Nanobody variants against a Bacillales DJ-1/PfpI domain-containing protein

The target, a DJ-1/PfpI domain-containing protein from Bacillales: MKKTAVLIYPQYSEYELSVALSILMQGEKPVITIGLNNLPIRGESGLTCLTDTTIDEVNLEEIDSLLLTGCMDILALEGKKEIFEFISRIESKATVIGSISSSPYLLANAGLLNGKKYTIGMTEENREKSGVFEKENYSEELVVQDGKLITARGRGFIRFGVCFGKALNLKFDENWYKE

The starting nanobody: QVQLQESGGGLVQAGGSLRLSCAASGRTFTNLIMGWYRQAPGKEREFVATISSGGFTIYADSVKGRFTISRDNAKNTVYLQMNSLKPEDTAVYYCAAFKYDGASGFPRSPDGYDYWGQGTQVTVSS

Structure prediction before any mutation:
Amino acid sequence: MKKTAVLIYPQYSEYELSVALSILMQGEKPVITIGLNNLPIRGESGLTCLTDTTIDEVNLEEIDSLLLTGCMDILALEGKKEIFEFISRIESKATVIGSISSSPYLLANAGLLNGKKYTIGMTEENREKSGVFEKENYSEELVVQDGKLITARGRGFIRFGVCFGKALNLKFDENWYKE
Amino acid sequence: QVQLQESGGGLVQAGGSLRLSCAASGRTFTNLIMGWYRQAPGKEREFVATISSGGFTIYADSVKGRFTISRDNAKNTVYLQMNSLKPEDTAVYYCAAFKYDGASGFPRSPDGYDYWGQGTQVTVSS
């Protein structure tokens, strides 16, 4: 079974990944964590991650899905062209791409939201200023699926994880995450 | 609600230093992302610096190396130490804050901030 790639960058949101990662474990879906470099990466809540590999070293033939989380300052990634090139290369390999909170900004910059319905944890004013979003395709729903793309608001992290696991056809008990 | 009150502004000669303080009051102090913005007459509000609850800092390029943001959670206060001041730093300085909820990965934009102080004037004479 091919792996789900989890891209990790400075100040990444640990909680937004939590349910998706738990569902991947229940479904026996292997995970590979990928950093922009080989340095330890501290999350926004203080969990430090040593990733399995880097965007330069990963074997894309091992990967069939991508998981992106928000971070404290998504615009700090804007100047790192290698992240957008990586996302573009993995898109043709991925059968499912999940992107939560501010991270759909990365998909928009890679051109992957063109013609697609989406949501994002970003104000309307900031979406307009960015110039990379199609206004008519924005949705206020917590989780939006359009083909292989799943985008979500941060507070939708439970529904996001459930949607991601279902799109991968994984076996898991979604009732475990209900209050 | 969070209420923010700035202090420490004033008149200073070019090359001088000032330290701004922002006291936060209300029910939640330690889960806030806090920052400083400034606005010169006739200009838009400009990002200066932000500090996360965990101490991660972000600076505008125009102040990097000269300004230092810090916080003291015991005093519910954020500080902006401004060194090597230039006439171009003349502005009203605003303290701002938001609760991180996954919708606000854009601390460089004022639109993401929920709470604002009333501002303190900083004037740098040549």

Numbering is sequential along each chain, with no antibody scheme. The site mixes loops and helices. The binder's CDR1 and CDR2 rest on target Q11, M72 and D73, while CDR3 reaches acidic E44 and D73 and a largely hydrophobic patch formed by target I74, L75, S102, Y105 and M122. All structures and binding effects here are computed and would need confirming by experiment.

The first variant, F106W in CDR3, is predicted to be deleterious. The starting phenylalanine lies against all five residues of that patch, whereas with tryptophan the binder cannot be placed reliably. The larger ring may be hard to accommodate in this version of the loop, and F106 stays.

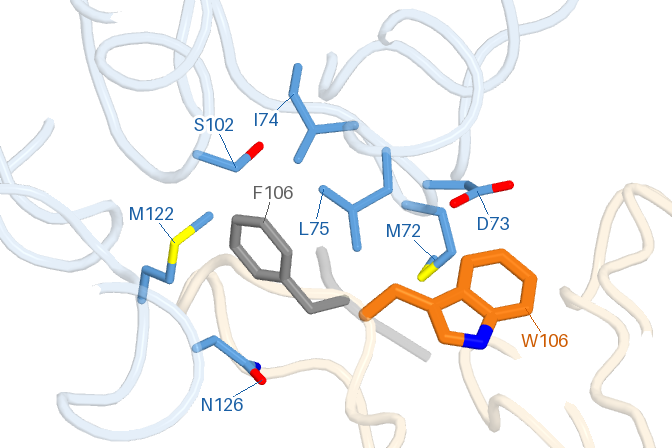
F106W near target I74, L75 and M122, with the old side chain gray, the new one orange and target residues blue. Dashes in these pictures mark polar contacts in a single prediction; the text goes by what most predictions agree on, which may be fewer bonds.

A103G, also in CDR3, comes out ahead in the prediction and becomes the working design. Alanine only grazes target S101, G121 and M122, but the glycine backbone hydrogen-bonds to target E44, S101 and S102. Binder F56 also gains contact with target M72. Removing the methyl probably gives the loop the room or flexibility to bring its main chain up to these polar groups.

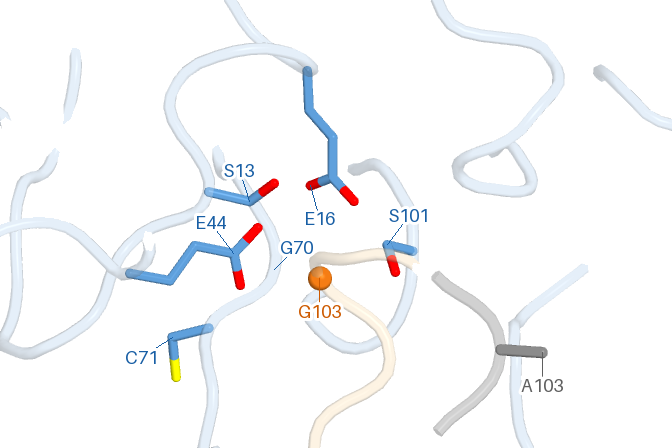
A103G near target E44, C71 and S101, with the old binder laid onto the new pose.

In CDR2, F56Y is predicted to be neutral. Either ring lies against target Q11 and M72, and the added hydroxyl finds no partner, while binder Y100 loses its contact with target M72. The working design keeps phenylalanine.

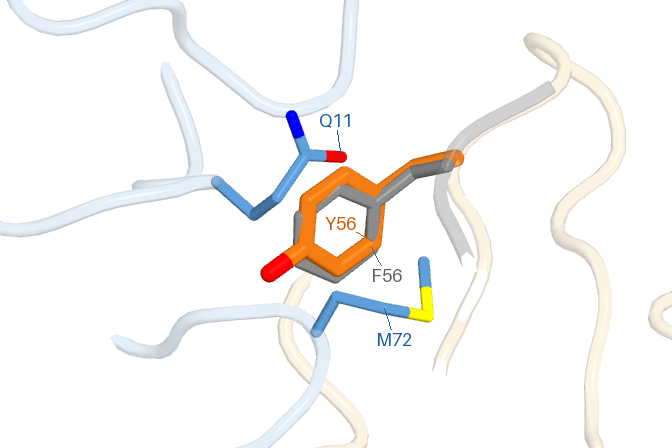
F56Y beside target Q11 and M72.

S52M, in the same loop, is strongly disfavored by the calculation and is dropped. The small serine already touches target M72, and the variant has no dependable bound structure. Methionine might seem a natural partner for another methionine, but there is probably no space for it.

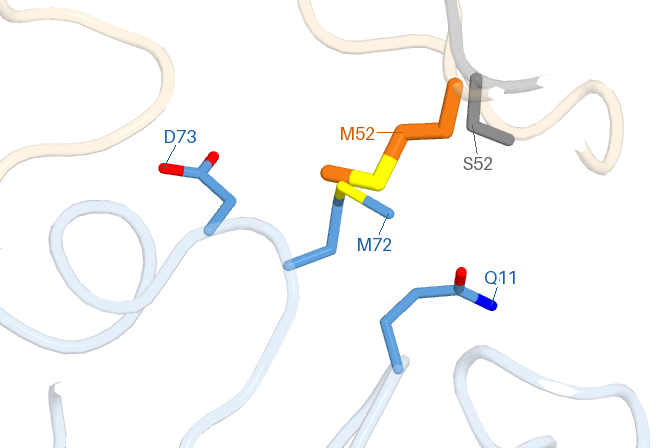
S52M laid onto the earlier design's pose, near target Q11, M72 and D73.

Pairing Y100F with F106W in CDR3 comes out far behind in the prediction, and neither is kept. Binder Y100 normally contacts target M72 and E44 and hydrogen-bonds to the latter, which a phenylalanine side chain cannot do. With the ring on the hydrophobic patch enlarged too, no convincing complex emerges, so the cost is hard to apportion.

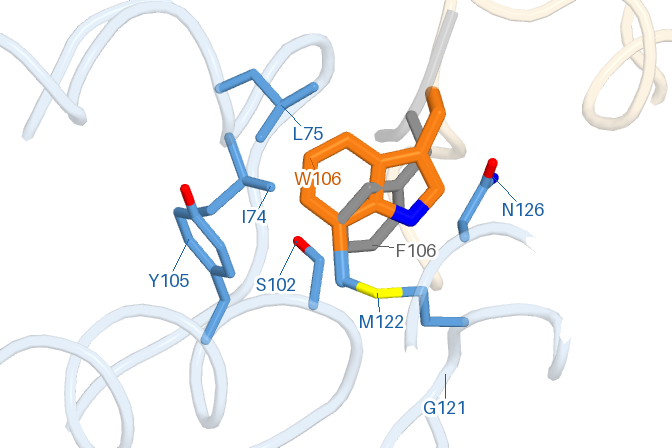
F106W from this pair, among target I74, L75, Y105 and M122.

The CDR1 substitution I33T comes out level in the prediction, so isoleucine stays. The smaller, more polar threonine gives up steady contact with target M72, while binder D111 gains hydrogen bonds to target T123 and N126. These changes may offset each other.

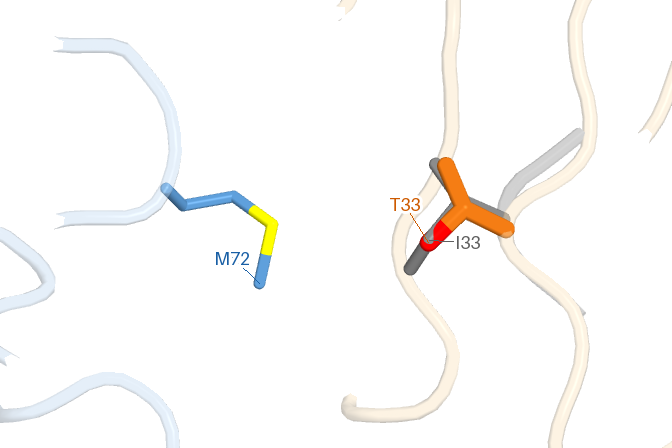
I33T next to target M72.

The calculation strongly disfavors R108Q in CDR3. Arginine lies along target D73 and L75 and forms a salt bridge with the aspartate. Glutamine is shorter and uncharged, and the binder's placement becomes uncertain. The charge pair likely anchors this part of the loop, and R108 is retained.

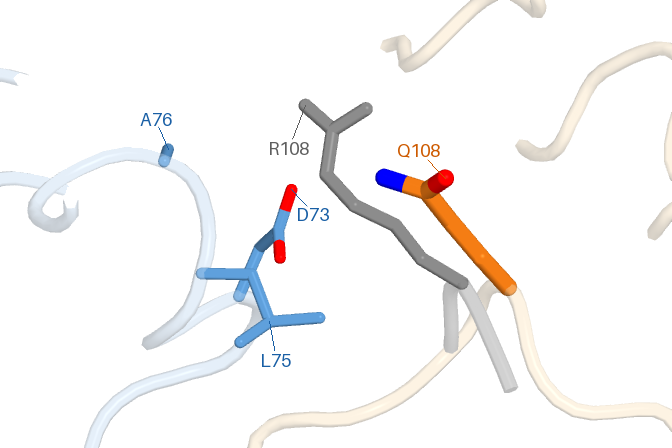
R108Q with target D73, L75 and A76.

Together, the CDR3 substitutions Y100W and G105N are predicted to be highly deleterious, and both are discarded. In the working design, Y100 hydrogen-bonds to target E44, and binder G105 bonds backbone to backbone with target C71 and I74. Tryptophan lacks the hydroxyl, and asparagine may crowd that close approach, but without a trustworthy structure neither can be singled out.

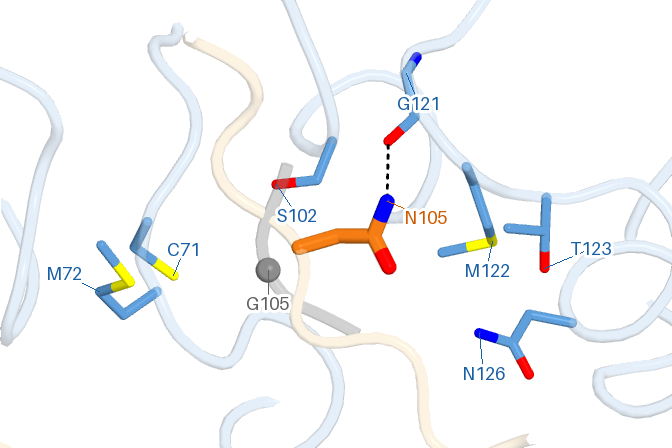
G105N near target C71, M72, S102 and M122.

F106Y comes out behind in the prediction and is not adopted. Tyrosine hydrogen-bonds to the backbone of target G121 and still touches target I74, S102 and M122, but loses target L75 and Y105. Backbone bonds also disappear between binder G103 and target E44, and between binder G105 and target C71 and I74. Satisfying the hydroxyl seems to shift the loop at a greater cost than one bond repays.

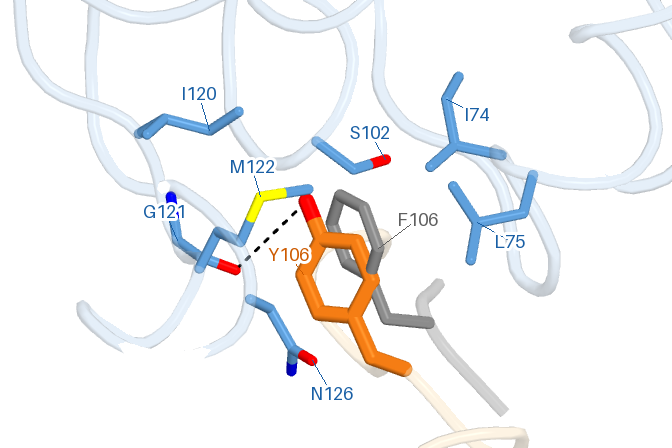
F106Y among target I74, L75, G121 and M122.

A variant combining I58R in CDR2 with G103L and F106S in CDR3 is heavily disfavored by the calculation and is set aside. It alters the isoleucine resting on target D73, adds bulk at the closely bonded glycine and removes the ring from the hydrophobic patch. Any of these could explain why no reliable binding mode is found.

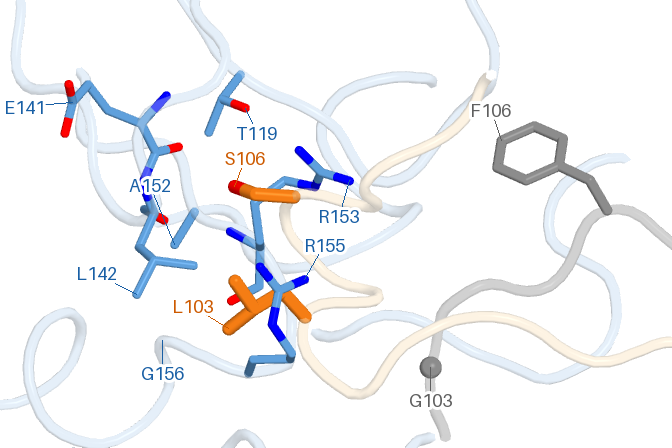
G103L and F106S with the variant laid onto the earlier design's pose, showing target T119, E141, R153 and R155.

S109Q in CDR3 is predicted to be beneficial and joins the working design. Like serine, glutamine hydrogen-bonds to target N126, but it also lies against that residue and target L75, presumably thanks to its longer reach. Elsewhere, binder Y100 gains a hydrogen bond to the backbone of target M72.

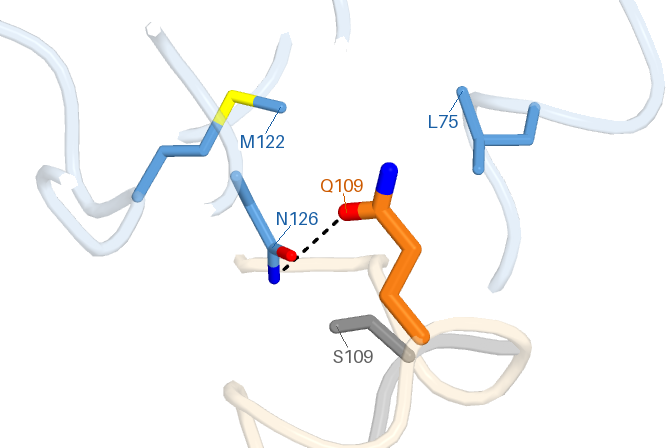
S109Q beside target L75, M122 and N126.

I33V with Q109D is favored by the calculation, and both carry forward. Valine preserves the hydrophobic contact with target M72. Aspartate trades glutamine's contacts with target L75 and N126 for a salt bridge to target K129. Meanwhile binder S104 gains a hydrogen bond to the backbone of target G121, and binder F106 loses touch with target S102. The new charge pair may help, but neither substitution is tested alone.

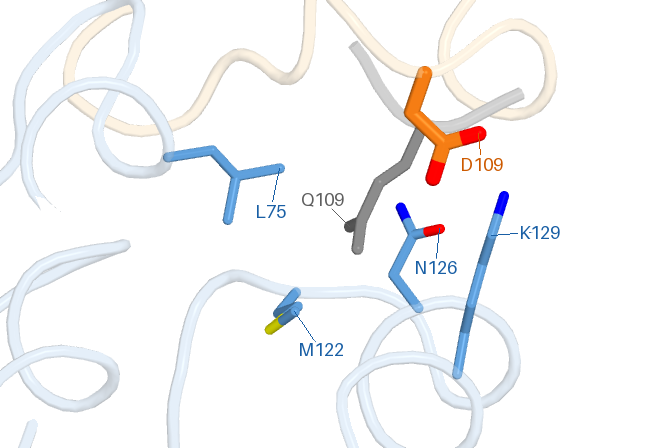
Q109D with target L75, N126 and K129.

The combination of F56Y, F106W and D109Q comes out ahead in the prediction and becomes the working design. Tryptophan covers target I74, L75 and M122 as phenylalanine did, adds target S102 and Y105, and hydrogen-bonds to the backbone of target G121. Glutamine gives up the salt bridge and returns to target L75 and N126, while tyrosine keeps target Q11 but leaves M72. Binder S104 now touches target S101 and S102, and binder R108 touches target L75. Since F106W alone was disfavored in the starting design, context appears to matter. Perhaps the loop with G103 seats the larger ring better, although the gain belongs to the three substitutions jointly.

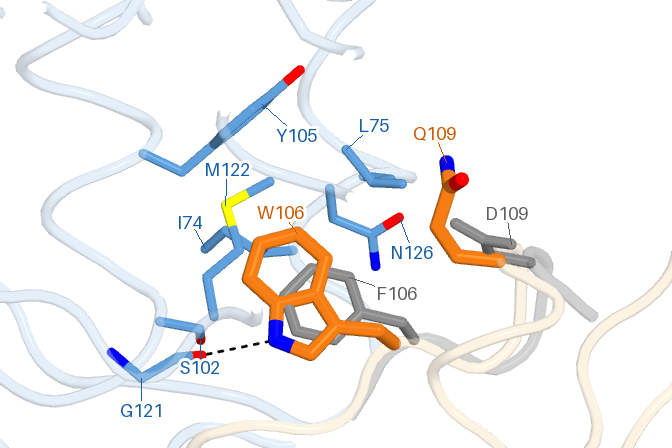
F106W and D109Q among target I74, L75, Y105, G121 and N126.

Y100T is predicted to be strongly deleterious and is rejected. Tyrosine lies against target E44 and M72 and hydrogen-bonds to both, whereas threonine, apparently too short, makes no lasting contact. Binder S104 also loses packing against target S101 and S102 and its bond to target G121. A new backbone hydrogen bond from binder D101 to target Y15 evidently does not compensate.

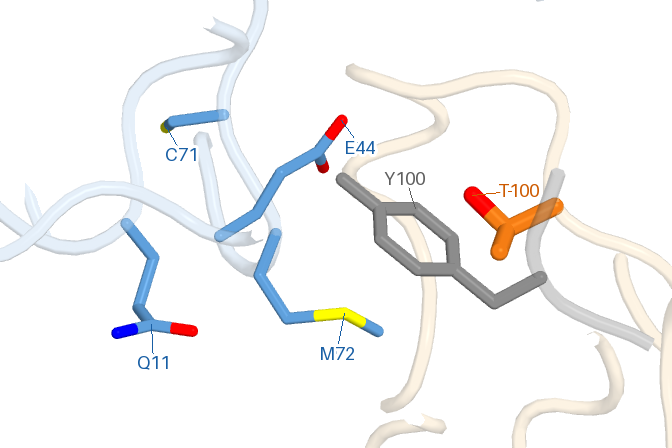
Y100T near target Q11, E44, C71 and M72.

Y100F on its own is disfavored by the calculation, so tyrosine remains. The ring still meets target E44 and M72, but both hydrogen bonds are gone. The penalty is smaller than for threonine, suggesting that ring and hydroxyl each contribute.

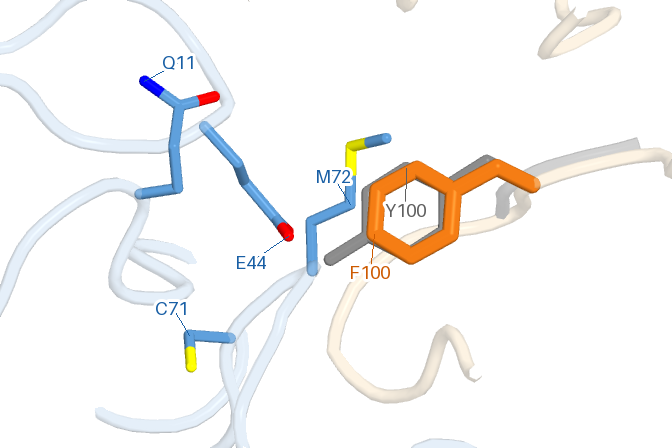
Y100F beside target E44 and M72.

G103Y falls far behind in the prediction, and glycine is kept. Tyrosine touches target M122 but forfeits the backbone hydrogen bonds to target E44, C71, S101 and S102, and neighboring binder S104 loses its hold on target S101 and S102. As with alanine, a side chain here seems to keep the main chain from its partners.

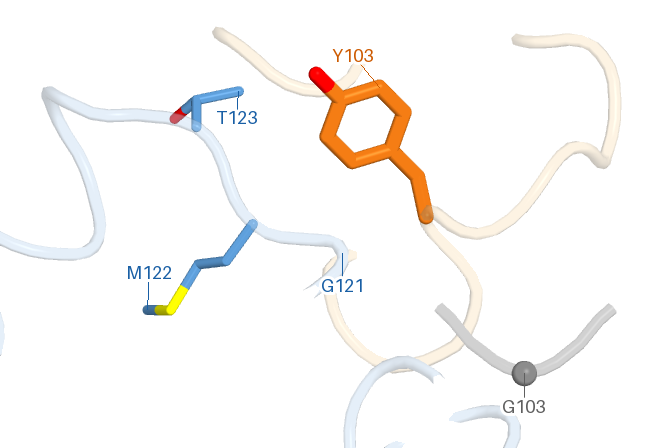
G103Y near target G121, M122 and T123, with the old binder laid onto the new pose.

The best design overall carries I33V, F56Y, A103G, F106W and S109Q. It comes out far ahead of the start in the prediction, with a confidently modelled interface.

Its sequence: QVQLQESGGGLVQAGGSLRLSCAASGRTFTNLVMGWYRQAPGKEREFVATISSGGYTIYADSVKGRFTISRDNAKNTVYLQMNSLKPEDTAVYYCAAFKYDGGSGWPRQPDGYDYWGQGTQVTVSS

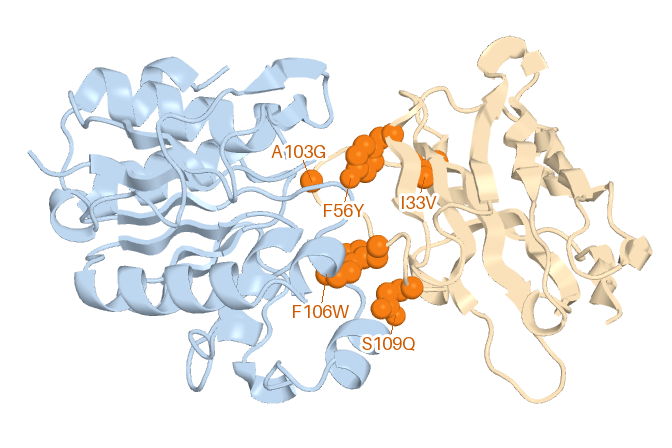
The final complex, with the target pale blue, the binder pale orange and side chains that differ from the start as orange spheres.

Against this target, the predictions favor an interface carried by CDR3. They prefer glycine at binder position 103, where the backbone does the bonding, tyrosine at 100 for target E44 and M72, and arginine at 108 for target D73. Binder position 106 suits a hydrophobic aromatic ring against target I74, L75 and M122, either phenylalanine or, in the final sequence context, tryptophan. At 109, glutamine reaches target L75 and N126, while aspartate can pair with target K129. Binder positions 33 and 56 appear tolerant of conservative changes. The predictions argue against a side chain at 103, bulk at 52, tyrosine at 106, and losing either the hydroxyl at 100 or the charge at 108.